Student: The target is large ribosomal subunit protein mL53, or possibly one domain of it: MGQLGVALRTLRSNVNLFRAIAKCQVAFDPYDYRSVSAREFLRRVNSPRVRRANPRLVVEATVRDGGGSGGAELVISFLDGRTLTLQPLDVDVKTIEREIALNIPVLTIYKLFEEETSGSAGFKG

The starting design is a 66-residue minibinder: DPDYSPEIQKVAEMIYVLFMEMDEQKRADPGIVSQTESLLDRLRQLDPELGDQFRSFFEKRVRRYQ

Folding the sequences together gives this model.
């Protein structure tokens, strides 16, 4: 799977990953060092590049009062309504993006490609 | 709103990743094409309708970059 491995690396560094996502809910304890990557993920998803690639992406952030041990949680809602819940403790943001990329539902993939074929842009919202 | 088996999910995700790589390179790289064709054959074995739909998407992409 050499080409698949290269493609996964490219996808993780590419804003196209976020085109598959309807909503990101990010909760983290800002004093918990294990949650640094959740904060970095939040920064990336709010970047101008991602906003241009997916203007309808909804991002919600919640600060946990965990006193440095509250961790983090991400709830990723895909275009088809299915969700992925991650608790990224002491992992880097690339690992978060890889987990999202490996869990994109079939119906979300179909919707992305169907919209491209029809020439109709956008996420119904 | 069909529930797809885990194997179908995994194969479809691999195809998606390879499509995105083709788009990034703006080329129908022979290695990517060959690997995608194998996955499309597998997908059609698992779900003929979905496999045919994904193959149609694939053929449009290959033509676009040829």
């Amino acid at each position: 799977m050499g080409q698949l491995g290269v493609a996964l690396r490219t996808l993780r560094s590419n804003v196209n990953l976020f085109r598959a996502i309807a909503k990101c809910q990010v909760a983290f304890d800002p004093y918990d060092y294990r949650s640094v990557s959740a904060r970095e993920f939040l920064r990336r998803v709010n970047s101008p590049r991602v906003r241009r690639a997916n203007p309808r992406l909804v991002v919600e952030a919640t600060v946990r009062d965990g006193g440095g041990s509250g961790g983090a949680e991400l709830v990723i809602s895909f275009l088809d309504g299915r969700t992925l819940t991650l608790q990224p403790l002491d992992v880097d943001v690339k690992t978060i993006e890889r987990e999202i990329a490996l869990n994109i539902p079939v119906l979300t993939i179909y919707k992305l490609f169907e919209e491209e074929t029809s020439g109709s842009a956008g996420f119904k919202g | 709103d069909p529930d797809y088996s885990p194997e179908i999910q995994k194969v479809a995700e691999m195809i998606y990743v390879l499509f995105m790589e083709m788009d990034e390179q703006k080329r129908a790289d022979p290695g990517i094409v060959s690997q995608t064709e194998s996955l499309l054959d597998r997908l059609r074995q698992l779900d003929p309708e979905l496999g045919d739909q994904f193959r149609s998407f694939f053929e449009k992409r290959v033509r676009r970059y040829q």

How does it sit?

Tutor: Binder helix 1 lies across target L4, L11, I104, V106 and I109, while helix 3 covers target Y110 and F113. At the edges, binder D3 pairs with target R82, and binder R61 and R64 with target E116. Every structure and binding effect here is computed, not measured.

Student: The first candidate is P2K/K60V. The P2 backbone hydrogen-bonds to target R82, and K60 touches target T117. Is it predicted to bind more or less avidly?

Tutor: About equally, so the start remains the incumbent. K2 only grazes target R82 and V60 has no steady partner, suggesting that these edge contacts contribute little.

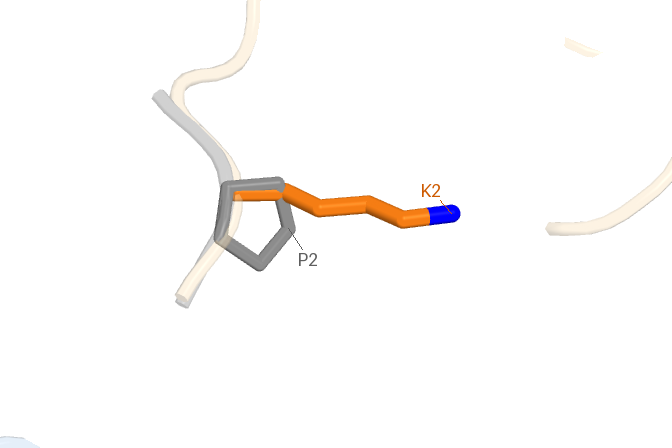
P2K, with no target residue near enough to draw; close-ups show old side chains in gray, new ones in orange and target residues in blue. Throughout, dashed lines are the polar contacts of just the one model drawn; some don't hold up in repeat predictions, and the text doesn't count them.

Student: In D1S/F19M/Q53T, D1 grazes target L107, F19 meets target F113, and Q53 meets target Y110. Does predicted affinity fall?

Tutor: No, it rises, and this becomes the incumbent. The new residues keep the same partners, and binder F54 now reaches target F113. Replacing the ring at 19 may make room, but no edit is isolated.

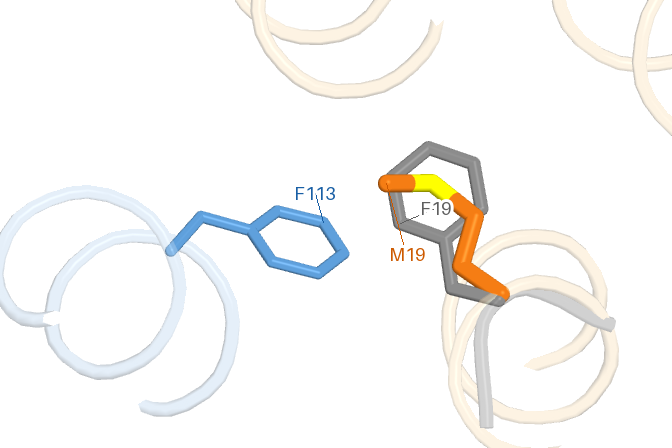
F19M beside target F113.

Student: Next is S1A/E24L/F54R. S1 skims target L107, E24 hydrogen-bonds to target N14, and F54 rests against target I109, Y110 and F113. Is the prediction gain, loss or neutral?

Tutor: A large loss, with no reliable placement of the binder. Arginine's charge in that hydrophobic patch is my main suspect, though the other edits may contribute.

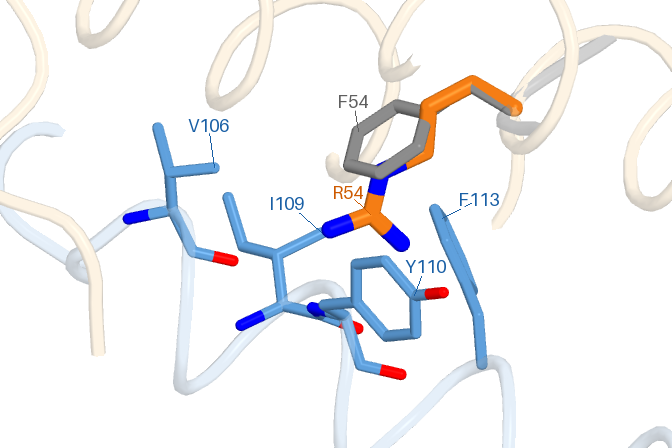
F54R overlaid on the earlier pose, with target V106, I109, Y110 and F113.

Student: Y16 nestles among target I104, I109, L112 and F113. Is Y16F worth pursuing?

Tutor: Yes, it is predicted to bind better and becomes the incumbent. F16 keeps those neighbors. Only the hydroxyl is gone, so this greasy pocket probably favors a ring with no polar group to bury.

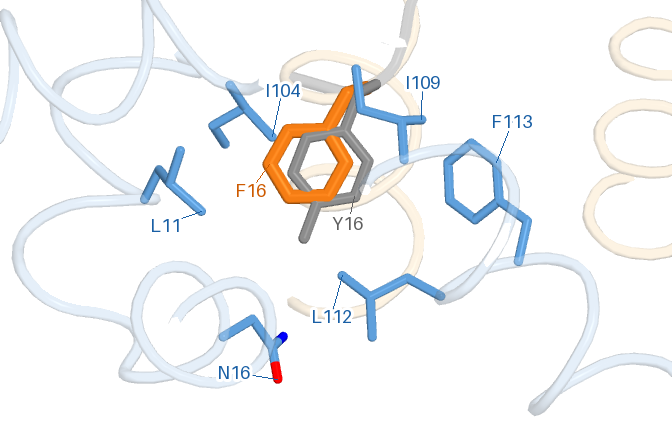
Y16F among target L11, N16, I104, I109, L112 and F113.

Student: M19 leans on target F113. Would M19V disrupt binding?

Tutor: No, predicted binding looks undisturbed, and the incumbent keeps M19. Valine also reaches target F113, so a smaller hydrophobic side chain seems sufficient.

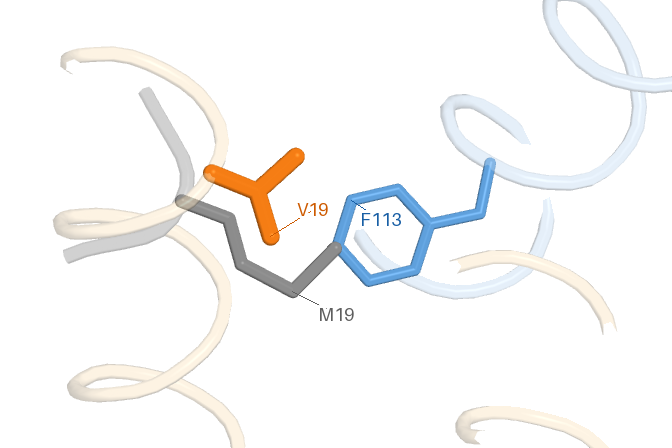
M19V next to target F113.

Student: Consider A12I/F16T/E21R. A12 grazes target V106 and I109, F16 fills its pocket, and E21 touches target A7 and hydrogen-bonds to target T10. More avid or less?

Tutor: Far less, by prediction, and no dependable pose emerges. Threonine likely leaves the pocket underfilled, but crowding at 12 or charge reversal at 21 could also matter.

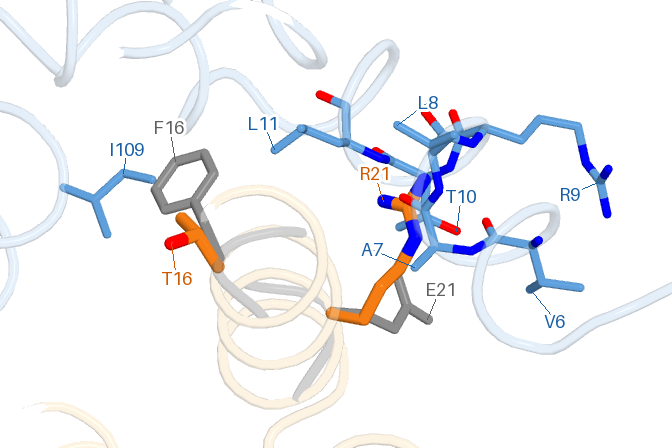
F16T and E21R overlaid on the earlier pose, near target A7, L8, T10, L11 and I109.

Student: In E13Q/L18K, E13 contacts target L102 and N103, and L18 contacts target Q3 and L4. Is affinity lost?

Tutor: No, the predicted gain is large, giving a new incumbent. The pose shifts: Q13 adds target I104 and I109 and hydrogen-bonds to the I104 backbone, while K18 has no steady contact. An amide can donate to backbone carbonyls where glutamate cannot, a plausible explanation, although L18K may share the credit.

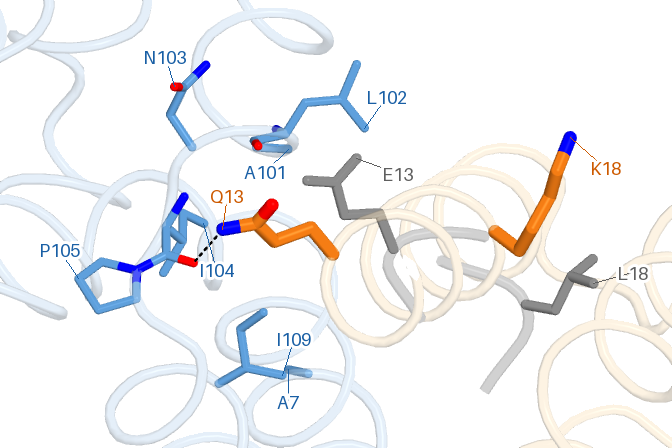
E13Q and L18K, with target A7, A101, L102, N103, I104, P105 and I109.

Student: V17 now touches target R98, A101 and L102. How would you label V17F?

Tutor: Neutral in the prediction, so the incumbent stands. The pose moves and F17 meets target L11, A101 and I104, while binder F16 trades neighbors. Gains and losses may cancel.

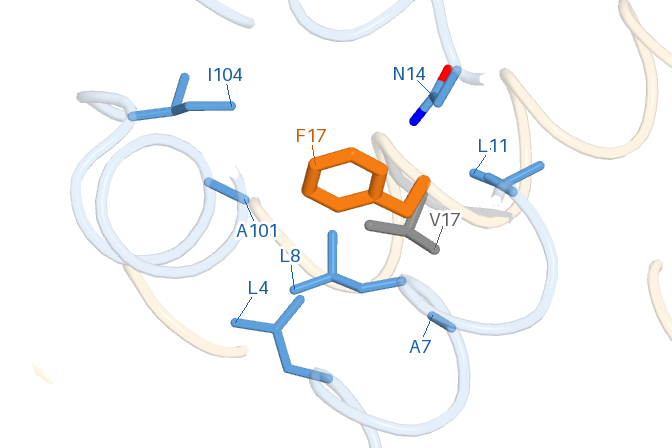
V17F, with the old binder overlaid on the new pose, near target L4, L8, L11, A101 and I104.

Student: Take D23E/K60R/Y65F. D23 touches target S13, K60 hydrogen-bonds to the target T117 backbone, and Y65 has no regular partner. Worth pursuing?

Tutor: No, it is predicted to bind worse. E23 comes near the like charge of target E116, R60 touches T117 without the hydrogen bond, and F65 stays unengaged. Repulsion or the missing bond could be responsible.

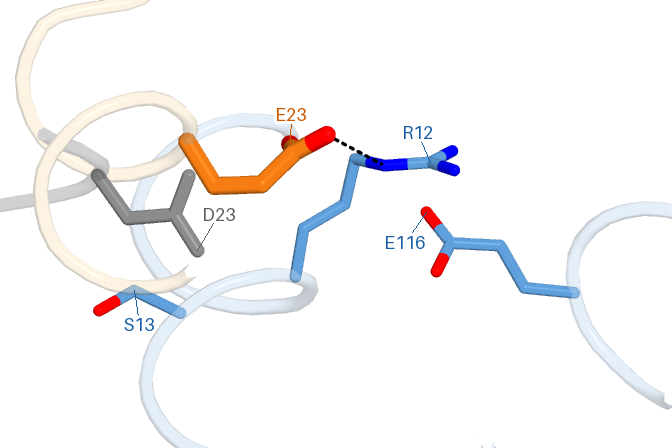
D23E near target R12, S13 and E116.

Student: Would Q13G/K60R/R61I disrupt binding? Q13 bonds to the backbone of target I104, K60 to that of target T117, and R61 pairs with target E116.

Tutor: Yes, severely, according to the prediction. G13 merely skims target A101 and L102, R60 hydrogen-bonds to T117, and I61 trades the salt bridge for target F113. Glycine removes the amide and tends to loosen helices, so it is a likely contributor.

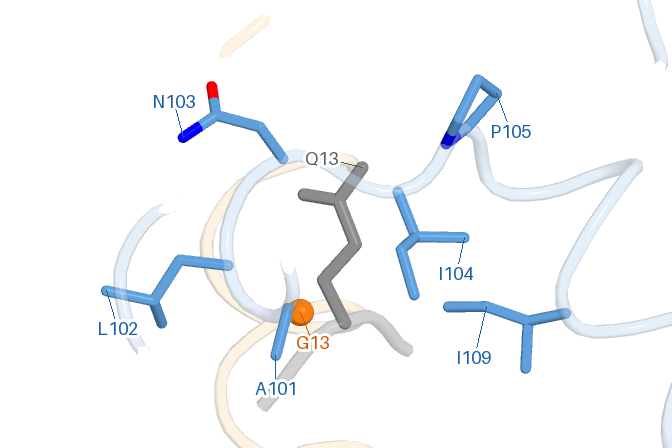
Q13G beside target A101 through P105 and I109.

Student: In Q9H/D23P/L50T, the old residues touch target V106, S13 and Y110, respectively. More avid or less?

Tutor: The prediction is far less avid. H9 contacts target P105 and V106, P23 hardly reaches target T10, and T50 lets go of Y110. Proline may distort helix 1, and threonine probably covers less hydrophobic surface.

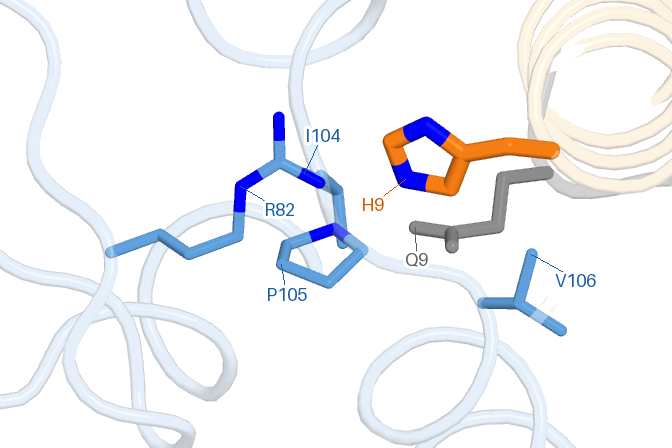
Q9H with target R82, I104, P105 and V106.

Student: What about Q13Y/D23E/K26G? Q13 holds the target I104 backbone, D23 touches target S13, and K26 has no steady partner. Does affinity drop?

Tutor: Yes, predicted affinity drops sharply. In a shifted pose, Y13 touches target A101 and I104 without the hydrogen bond, E23 again nears target E116, and G26 stays unengaged. Both the lost bond and repulsion may hurt.

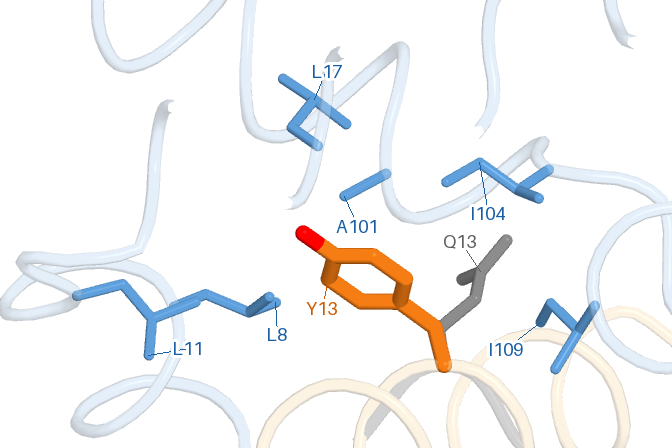
Q13Y, with the old binder overlaid on the new pose, near target L8, L11, L17, A101, I104 and I109.

Student: Now Q9I/V17F/R61W. Q9 touches target V106, V17 touches target R98, A101 and L102, and R61 pairs with target E116. Gain, loss or neutral?

Tutor: A predicted gain, and this is the new incumbent. The pose shifts, with I9 on target V106, F17 among target L4, L8, L11, A101 and I104, and W61 across target F113, E116 and T117. Binder Q13 also bonds to the target L102 backbone. Broader hydrophobic burial probably helps. Since V17F alone is neutral, the gain seems to need at least one of the other edits.

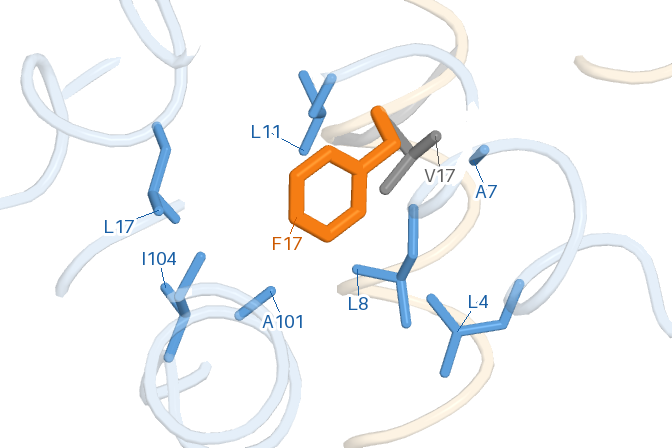
V17F, with the old binder overlaid on the new pose, among target L4, A7, L8, L11, L17, A101 and I104.

Student: Is E21Y/F54H worth pursuing? E21 just brushes target T10, and F54 lies against target I109, Y110 and F113.

Tutor: No, predicted binding is far worse, and the binder's position is uncertain. Like arginine, histidine puts polarity into a hydrophobic patch, though neither is tried alone.

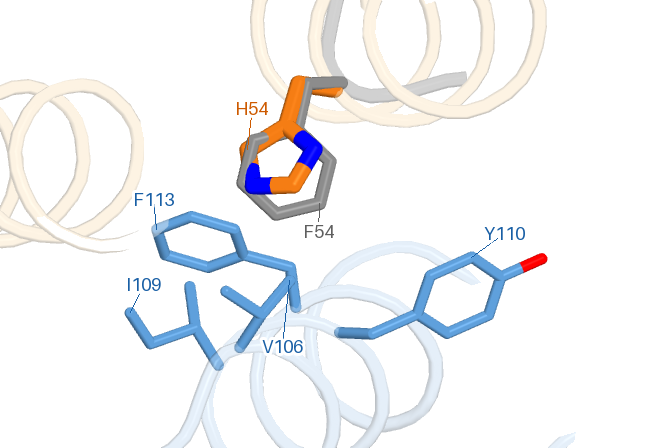
F54H overlaid on the earlier pose, with target V106, I109, Y110 and F113.

Student: In S1Q/M20S/W61I, S1 skims target R82 and L107, M20 touches target N16 and R19, and W61 covers target F113, E116 and T117. Would binding be disrupted?

Tutor: Yes, the predicted disruption is large, leaving no trustworthy pose. Shrinking both 20 and 61 presumably strips away packing, but their shares cannot be separated.

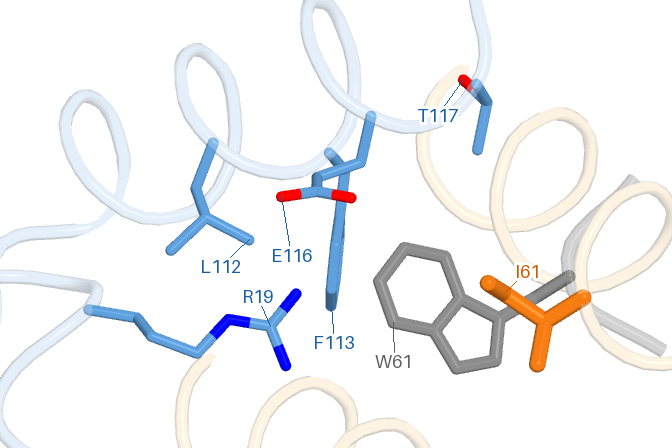
W61I overlaid on the earlier pose, near target R19, L112, F113, E116 and T117.

Student: A12 sits against target V106, and I15 grazes target F113. Is A12I/I15R more avid or less?

Tutor: Far less in the prediction, with no settled binding arrangement. Both candidates containing A12I fare this way, hinting at tight space, though arginine beside the hydrophobic face could also be responsible.

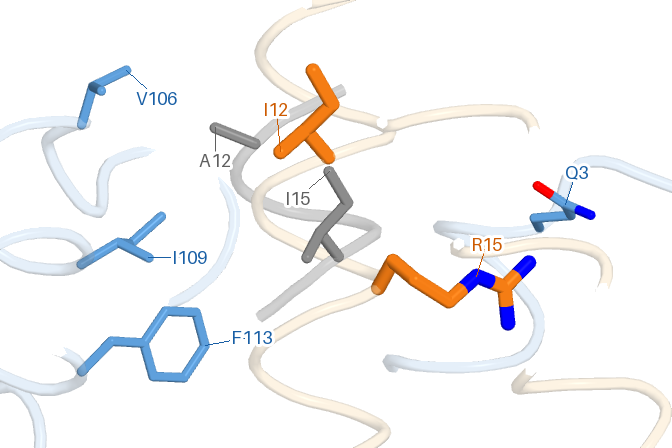
A12I and I15R overlaid on the earlier pose, with target Q3, V106, I109 and F113.

Student: Q13 touches target L102 and hydrogen-bonds to the backbones of target L102 and I104. Does Q13L lose affinity?

Tutor: Yes, the predicted loss is large, and no pose is convincing. Leucine's side chain cannot form those bonds, and here no other edit shares the blame.

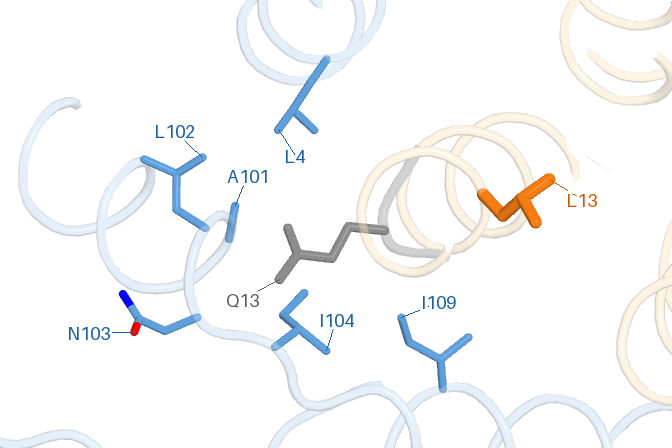
Q13L overlaid on the earlier pose, near target L4, A101 through I104, and I109.

Student: And Q13M, replacing the same backbone-bonding glutamine: gain, loss or neutral?

Tutor: A large predicted loss. M13 still touches target L102, but the hydrogen bonds vanish. Methionine has similar reach and flexibility, so the amide itself appears to matter.

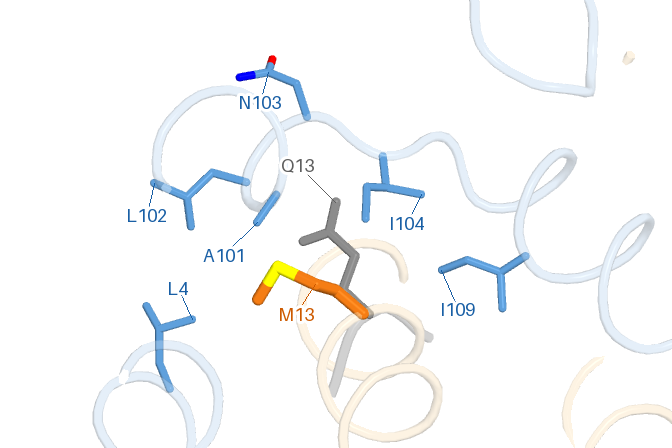
Q13M near target L4, A101 through I104, and I109.

Student: Which design comes out best overall?

Tutor: The incumbent carrying D1S/Q9I/E13Q/Y16F/V17F/L18K/F19M/Q53T/R61W. It is predicted to bind far better than the start, with a confidently modelled interface. Its sequence is: SPDYSPEIIKVAQMIFFKMMEMDEQKRADPGIVSQTESLLDRLRQLDPELGDTFRSFFEKWVRRYQ

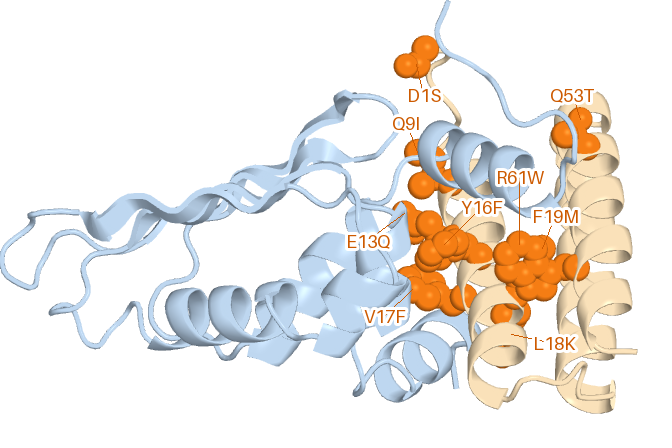
The final complex, with the target pale blue, the binder pale orange and side chains that differ from the start as orange spheres.

Student: What does this target want from a binder?

Tutor: The predictions favor a broad hydrophobic face with a well-placed polar anchor. That anchor is binder Q13, bonding to the backbone of target L102 and I104. Beside it, binder F16 suits the pocket of target I104, I109, L112 and F113 better than tyrosine does. Binder F54 and F57 cover target Y110 and F113, while I9, F17 and W61 extend the coverage and are favored as a set. Position 19 accepts methionine or valine, and the edge contacts at 2 and 60 seem dispensable.

The clearest thing to avoid is losing the amide at 13. With less certainty, because those edits come in combinations, the predictions also disfavor polar residues at 54, small ones at 16 or 20, bulk at 12, isoleucine at 61, and proline or glutamate at 23, where the longer acid approaches target E116.